Side-chain replacements in a minibinder against Brochothrix YmcA

The target was the YmcA protein from Brochothrix, or possibly one domain of it: MFSEEDILNKTAELTAAIQRTEEVAFYREVEKQIENNQKIATRIASIKALQKEVVNLEHYKKVNAAKAINDEIDAIQASINELPIVQQFRQSQVDVNELLQLMMRNMTLAVNNEMEEPTNR

The starting design was a 69-residue helical minibinder: NEILEELSSLMSLVRKYFRQYKDDIDDDDDDDDDDDEDEAEAILAGIIKAVAKAFVLAVIGAEEKKNNQ

Structure prediction before any mutation:
């Protein structure tokens, strides 16, 4: 007899196995390092302050001043993207997404075989 | 490799559960197939969605439960 509890228990085992993969372990470690990175936090705080200034300047139709601040925001964002830990994070997101897509594709194939009624044997 | 083995085991359980559900409704009169097929498909989709959500949460963590945001 197969129950919802059996599915939930197997799912929990699988999620623990996912967390033990090199892809997910690396993603979570890099994400933790980004959260603790003072250079990133400082640059994000600067971007937030500049974004508020842009909103105010646009409200008063100061187009040239708003453009200058937006250019500064772009430069700070580029400096964040150049950081090796940020590049590692983006690669880790790609790797984890590929793992998840592989798992989703396998589930979809299993569902489609059940719903399509196998004709192969 | 280990992940695909565990996923195959999980999908086998899901398929057995789904077949067991379908066998129960097949013992009844088959004239009401449209409603039963919609309900069965919804149950399967719900299980798949719940499993997919669990996988995403395993990767990114439970953001709603983090105390140190």
């Amino acid at each position: 007899m197969f129950s919802e509890e059996d599915i939930l228990n197997k799912t929990a085992e699988l999620t623990a196995a996912i967390q033990r993969t090199e892809e997910v372990a690396f993603y979570r470690e890099v994400e933790k390092q980004i959260e603790n990175n003072q250079k990133i936090a400082t640059r994000i705080a600067s971007i937030k302050a500049l974004q508020k200034e842009v909103v105010n300047l646009e409200h008063y139709k100061k187009v040239n001043a708003a453009k200058a601040i937006n250019d500064e925001i772009d430069a700070i964002q580029a400096s964040i993207n150049e950081l090796p830990i940020v590049q590692q994070f983006r690669q880790s997101q790609v790797d984890v997404n590929e793992l998840l897509q592989l798992m989703m594709r396998n589930m979809t194939l299993a569902v489609n075989n059940e719903m399509e009624e196998p004709t192969n044997r | 490799n280990e992940i695909l083995e565990e996923l195959s085991s999980l999908m086998s359980l899901v398929r057995k559960y789904f077949r067991q559900y379908k066998d129960d409704i097949d013992d009844d009169d088959d004239d009401d197939d449209d409603d039963d097929e919609d309900e069965a498909e919804a149950i399967l989709a719900g299980i798949i969605k719940a499993v997919a959500k669990a996988f995403v949460l395993a990767v990114i963590g439970a953001e709603e439960k983090k105390n140190n945001q």

The site was a largely helical surface, with hydrophobic target residues such as Ile7, Leu14, Ile18, Met103, Met104, Met107 and Val111 alongside charged ones such as Lys10, Glu13 and Glu114. The binder rested against it through helices 1 and 2. All structures and outcomes here were computed rather than measured, and real binding may differ. In each round a variant was compared with the best design so far, called the reference.

Round 1 combined E6L and F55M and gave a predicted gain. In helix 1, Leu6 packed against target Glu13 and Leu14, probably relieving repulsion between the old glutamate and Glu13. In helix 2, the flexible Met55 kept the phenylalanine's hydrophobic partners, target Leu14, Ile18, Met103, Met104 and Met107, but no longer reached Thr15. Neither replacement was tested alone, and both were carried forward.

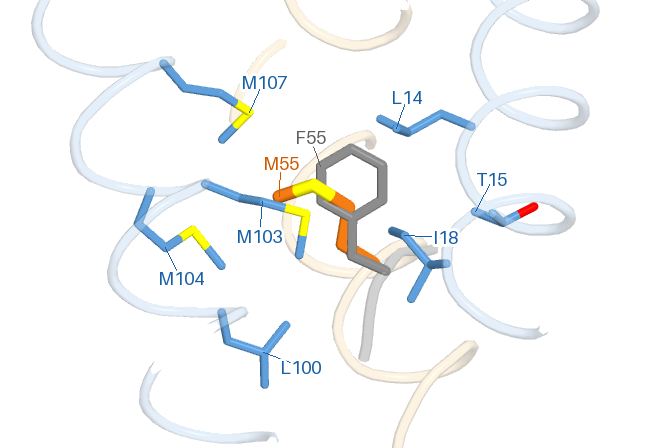
F55M near target Leu14, Ile18, Met103 and Met107, with the old side chain gray, the new one orange and target residues blue. Here and below, any dashes link polar atoms that lie close in one sampled model; the discussion ignores those that don't recur across predictions.

In round 2, I48V and A54Y made a poorer predicted binder and were dropped. Within helix 2, Val48 kept target Val111 and added Met107, while Tyr54 leaned on target Thr11, which alanine had only grazed. These contacts did not explain the loss.

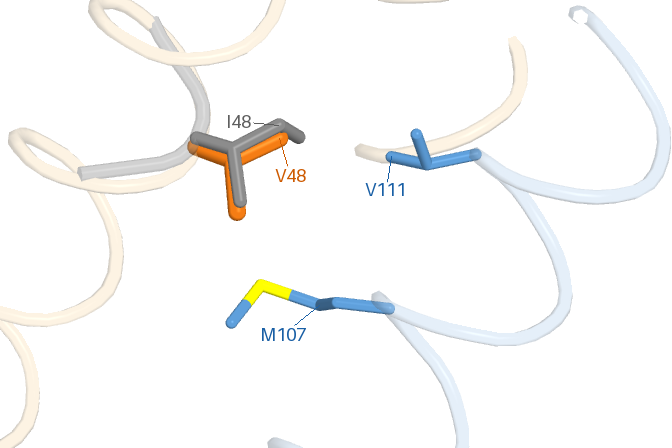
I48V beside target Met107 and Val111.

A45M, in round 3, was predicted to be beneficial and entered the reference. This helix 2 alanine had made no consistent contact, and methionine only brushed target Val111, leaving the reason for the gain unclear.

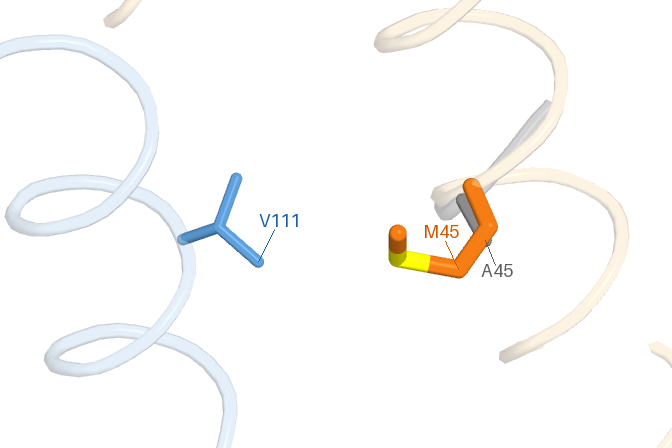
A45M beside target Val111.

Round 4 introduced L6F, M11Y, Y17T and R19Y, with a large predicted loss. The variant could not be placed reliably on the target and was discarded. In the reference these helix 1 positions had met target Leu14, Met107, Ile7 and Glu114, respectively. Crowding by the new rings, a shorter reach at position 17 or removal of Arg19's salt bridge could each have contributed.

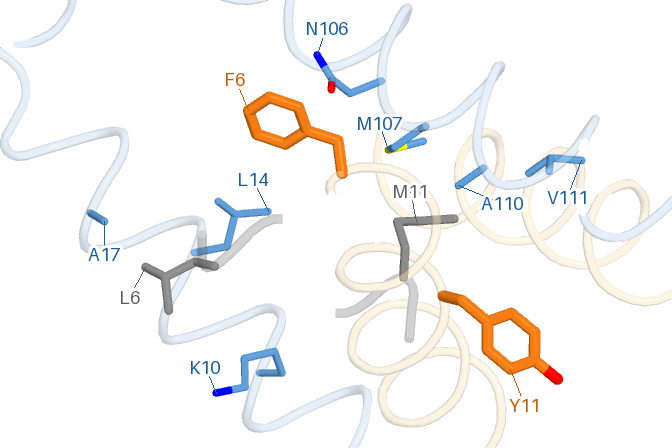
L6F and M11Y overlaid on the reference pose, with target Leu14, Met107 and Ala110.

L7W and L13V were predicted to be severely damaging in round 5 and were not kept. Binder Leu7 had nestled against target Met103, Asn106 and Met107, and binder Leu13 against Lys10. Tryptophan may have been too bulky, but no dependable complex emerged to show this.

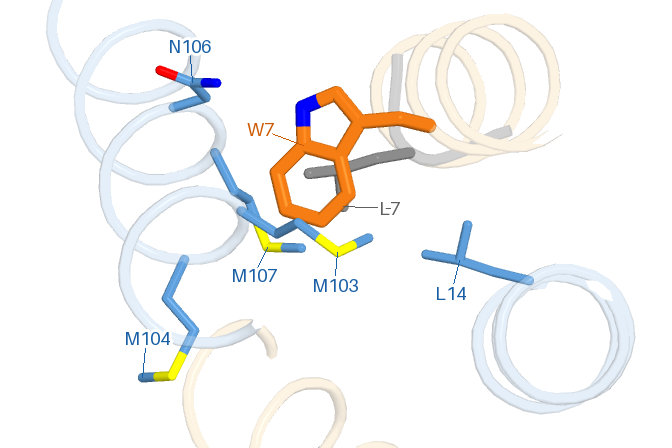
L7W among target Leu14, Met103, Asn106 and Met107.

With R19N alone in round 6, predicted binding was weaker. Binder Arg19 had packed against target Glu114 and formed a salt bridge with it, whereas the shorter, neutral asparagine scarcely reached it. Length and positive charge thus appeared useful here, and arginine stayed.

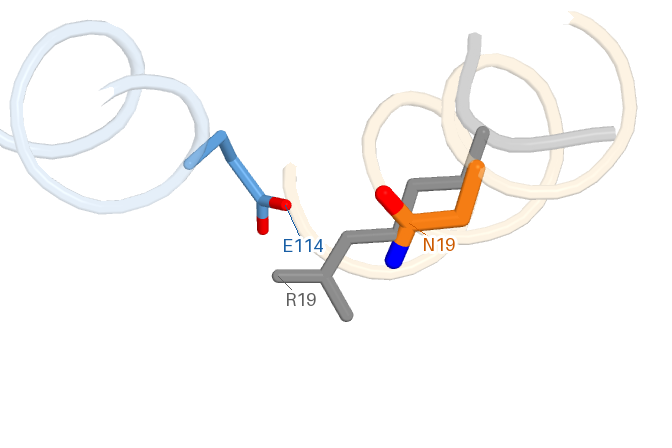
R19N beside target Glu114.

Round 7 brought together S9E, I48V, M55A and V59A and gave a much poorer predicted binder. Binder Glu9 formed a salt bridge with target Lys10, but Val48 lost target Val111, and Ala55 lost target Ile18, Met103, Met104 and Met107. Binder residue 59 shifted from target Tyr27, Val96 and Leu100 toward Ile18, Gln19 and Arg28. Reduced hydrophobic coverage by helix 2 plausibly outweighed the new charge pair, and the set was rejected.

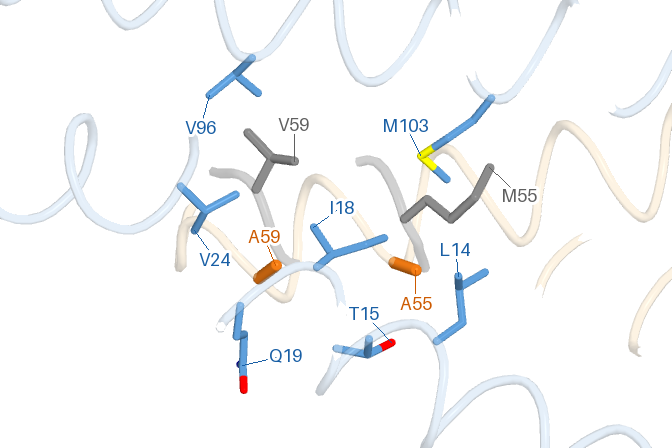
V59A and M55A with target Leu14, Ile18, Gln19, Val96 and Met103.

In round 8, L4F, L10P, L44Q and L57R were predicted to be strongly deleterious, gave no trustworthy binding arrangement and were dropped. Binder Leu4 had contacted target Leu102, and binder Leu10 had met Ile7 and Lys10, while the other two leucines were peripheral. Proline may have disrupted helix 1, although its effect was not isolated.

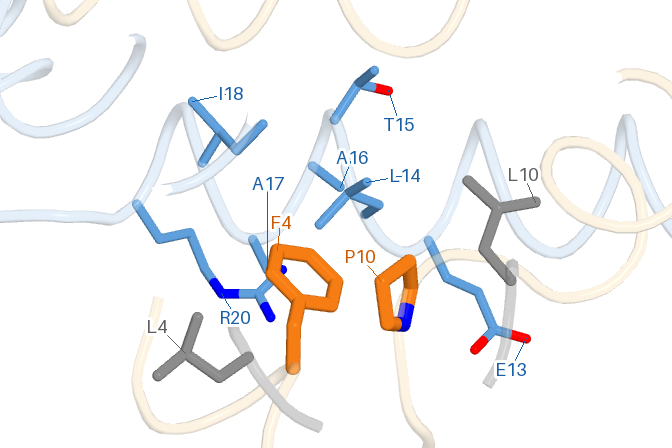
L4F and L10P overlaid on the reference pose, with target Glu13, Leu14, Ala17 and Ile18.

The pairing of R15F and V59A in round 9 was predicted to be advantageous, and both were retained. Binder residue 15 exchanged a salt bridge with target Glu114 for aromatic packing against Ala110, Val111 and Glu114, which may have suited this partly nonpolar patch. Binder Ala59 kept only target Leu100, while neighboring Ile60 picked up target Tyr27. Alanine at position 59 was therefore acceptable in this setting, making it a less likely sole cause of the round 7 loss.

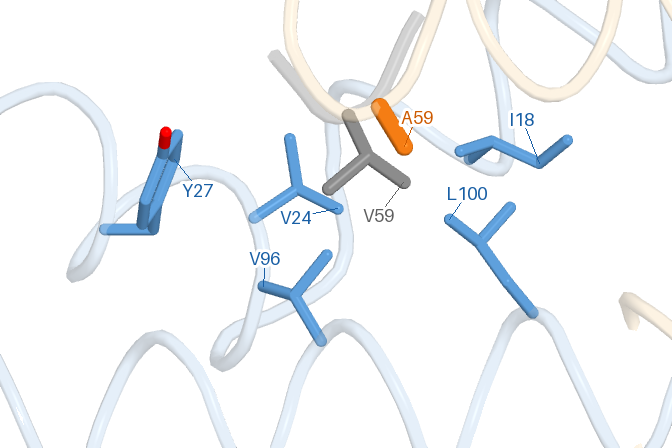
V59A near target Tyr27, Val96 and Leu100.

L6I and L10K made predicted binding much weaker in round 10, and the reference stood. The binder's placement became uncertain. Its Leu6 had covered target Glu13 and Leu14, and its Leu10 had covered Ile7, Lys10 and Thr11. The new lysine may have been repelled by target Lys10, and isoleucine generally favors helices less than leucine does.

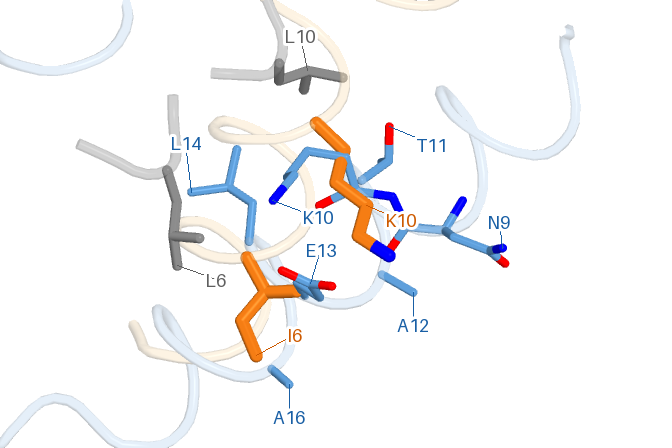
L10K and L6I overlaid on the reference pose, with target Lys10, Thr11, Glu13 and Leu14.

Round 11 tested I3A, K16A, F18Y and I43K and yielded a better predicted binder. In helix 2, Lys43 formed a salt bridge with target Glu4, where isoleucine had lacked a stable partner. In helix 1, Ala3 kept target Ala17 and Met103 but released Ile18 and Thr21, while Ala16 and Tyr18 preserved contact with target Phe2 and Met115, respectively. Hydrogen bonds also appeared from binder Ser9 to target Lys10 and from binder Tyr17 to target Glu4. The added polar pairing may have helped, though no replacement could be credited individually. All four were carried forward.

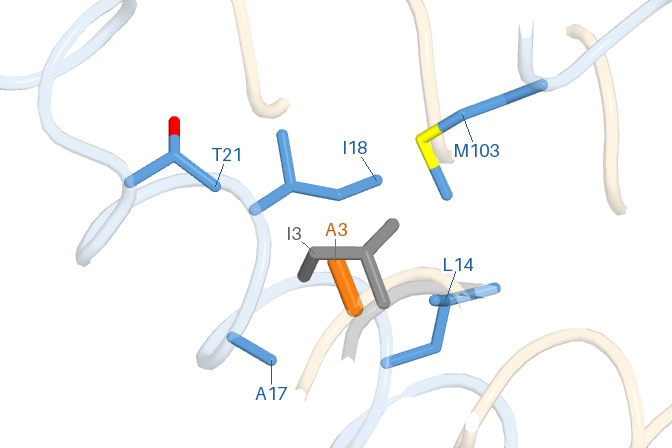
I3A near target Ala17, Ile18, Thr21 and Met103.

In round 12, L7Y, Y17E, A58L and E64P caused a large predicted loss and were discarded. No reliable complex was obtained, and several causes were plausible. Binder Tyr17 had covered target Phe2 and Ile7 and hydrogen-bonded to Glu4, which a glutamate could repel. Larger residues at binder positions 7 and 58 may have crowded target Leu14 and Ile18, and proline may have distorted helix 3 despite removing a like charge near target Glu31.

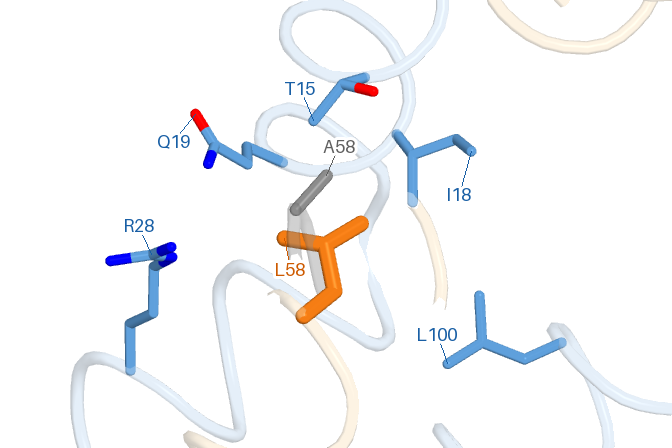
A58L near target Thr15, Ile18, Gln19 and Arg28.

A3L, F15Y, Q20H and A58L, in round 13, were predicted to be highly damaging and were not adopted. The binding geometry was unresolved. In the reference, binder Gln20 had hydrogen-bonded to the backbone of target Phe2, and Ala58 had sat close enough for its backbone to bond with target Gln19 and Arg28. The recurrence of A58L suggested limited room there, without excluding the other replacements as causes.

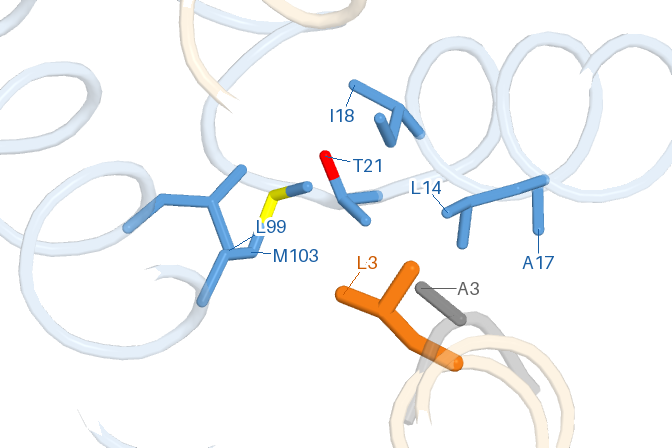
A3L near target Ala17, Ile18, Thr21 and Met103.

Round 14, with E37Q and A52K, was predicted to be neutral and left the reference unchanged. Binder residue 37 had no lasting contact in either form. Binder Lys52 kept target Met104 and added Met107, presumably through the nonpolar part of its side chain.

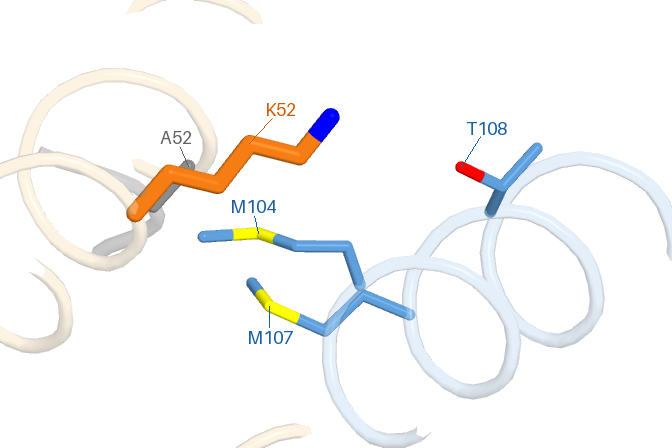
A52K beside target Met104, Met107 and Thr108.

V14K and A52V gave a far poorer predicted binder in round 15 and were dropped. Binder Val14 had rested on target Ile7, and Ala52 on target Met104. Burying a charge against Ile7 was a likely penalty, but without a credible model of the complex, an effect of the branched Val52 also remained possible.

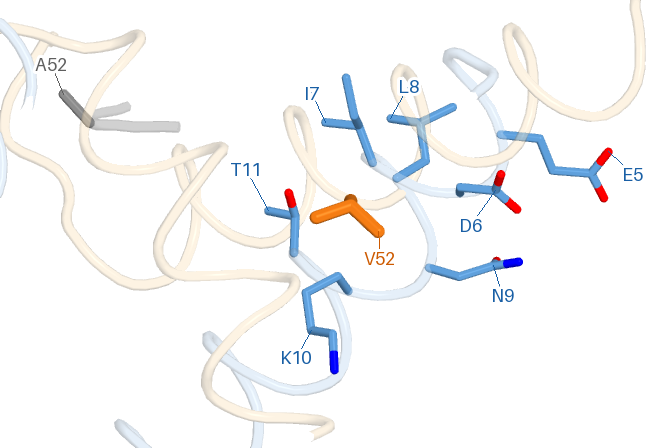
A52V overlaid on the reference pose, with target Asp6, Ile7, Lys10 and Thr11.

In round 16, S9E and V51I were predicted to be tolerated, with no clear change, and were not retained. Binder Glu9 replaced a hydrogen bond to target Lys10 with a salt bridge, and Ile51 maintained contact with target Met107. Binder Leu13 lost target Asp6 and Ile7, perhaps offsetting any benefit.

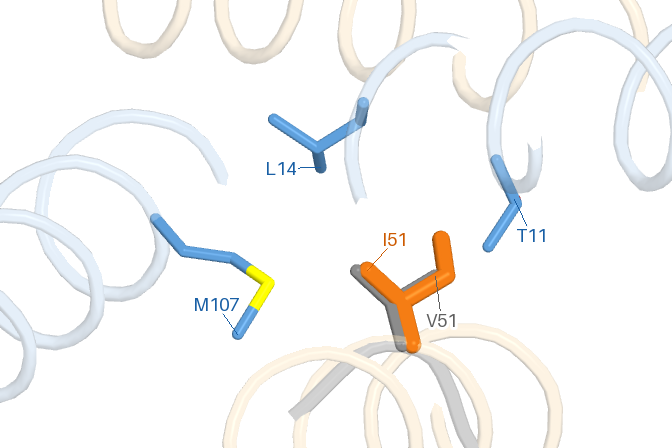
V51I near target Thr11, Leu14 and Met107.

Round 17 paired V51A with A58Q, and predicted binding was much weaker. Binder Ala51 only skimmed target Met107, against which valine had packed. Binder Gln58 hydrogen-bonded to target Gln19 but lost alanine's contact with Ile18 and its backbone bonds to Gln19 and Arg28. Either change may have loosened the fit of helix 2, and neither was kept.

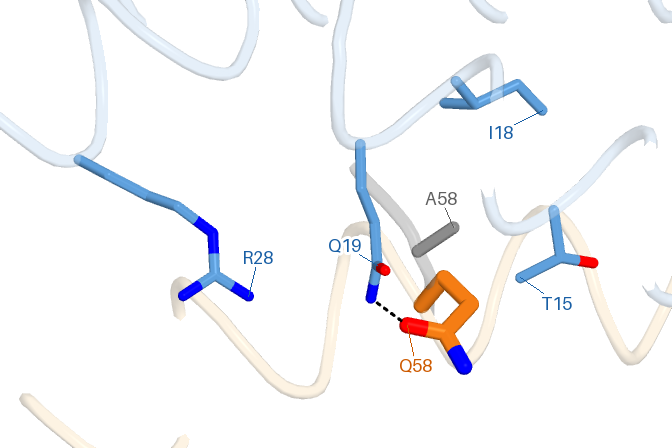
A58Q among target Thr15, Ile18, Gln19 and Arg28.

I60L was predicted to be neutral in round 18 and was not adopted. This helix 2 leucine reached target Val96 and Leu100 as well as isoleucine's partner Tyr27, so broader contact did not by itself bring a predicted gain.

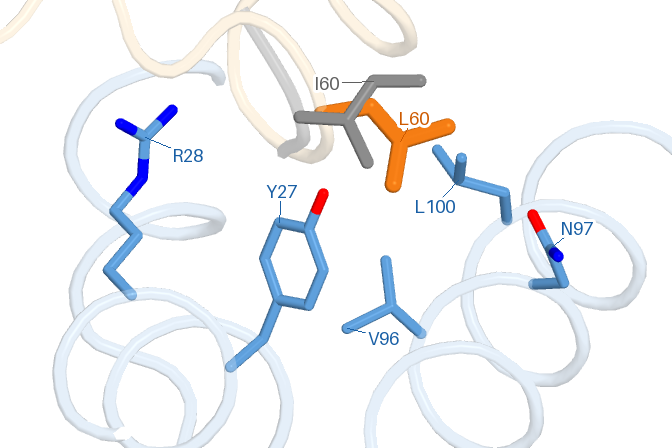
I60L near target Tyr27, Val96 and Leu100.

The best design overall was the round 11 variant, a far better predicted binder than the start. It carried I3A, E6L, R15F, K16A, F18Y, I43K, A45M, F55M and V59A: NEALELLSSLMSLVFAYYRQYKDDIDDDDDDDDDDDEDEAEAKLMGIIKAVAKAMVLAAIGAEEKKNNQ

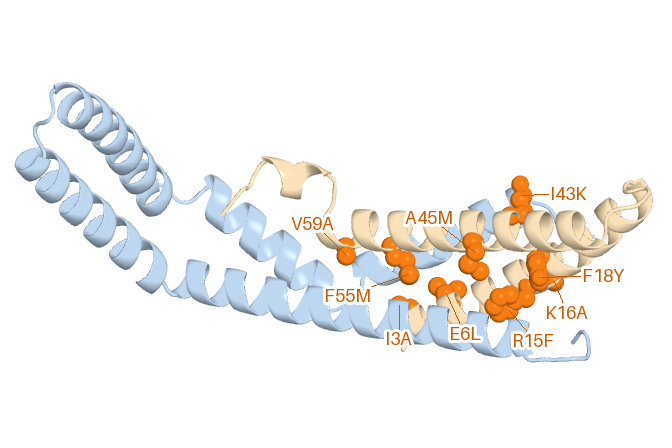
The final complex, with the target pale blue, the binder pale orange and side chains differing from the start as orange spheres.

Taken together, the predictions favored a closely fitted hydrophobic face, although most positions were changed only in combination. On binder helix 1, this meant leucines at 6, 7, 10 and 13, Met11 and Val14 against the surface around target Ile7, Leu14, Met103 and Met107, with aromatic residues at 15 and 17. On helix 2, it meant Ile48, valine or isoleucine at 51, and Met55 spanning the target's methionine cluster, with a small Ala58 allowing backbone hydrogen bonds. At the edges, the favored design paired binder Arg19 with target Glu114 and binder Lys43 with target Glu4, and had no acid at position 6 beside target Glu13. The predictions disfavored variants that put charge at binder positions 10 or 14, proline within a helix, extra bulk at 7 or 58, or alanine at 51 or 55.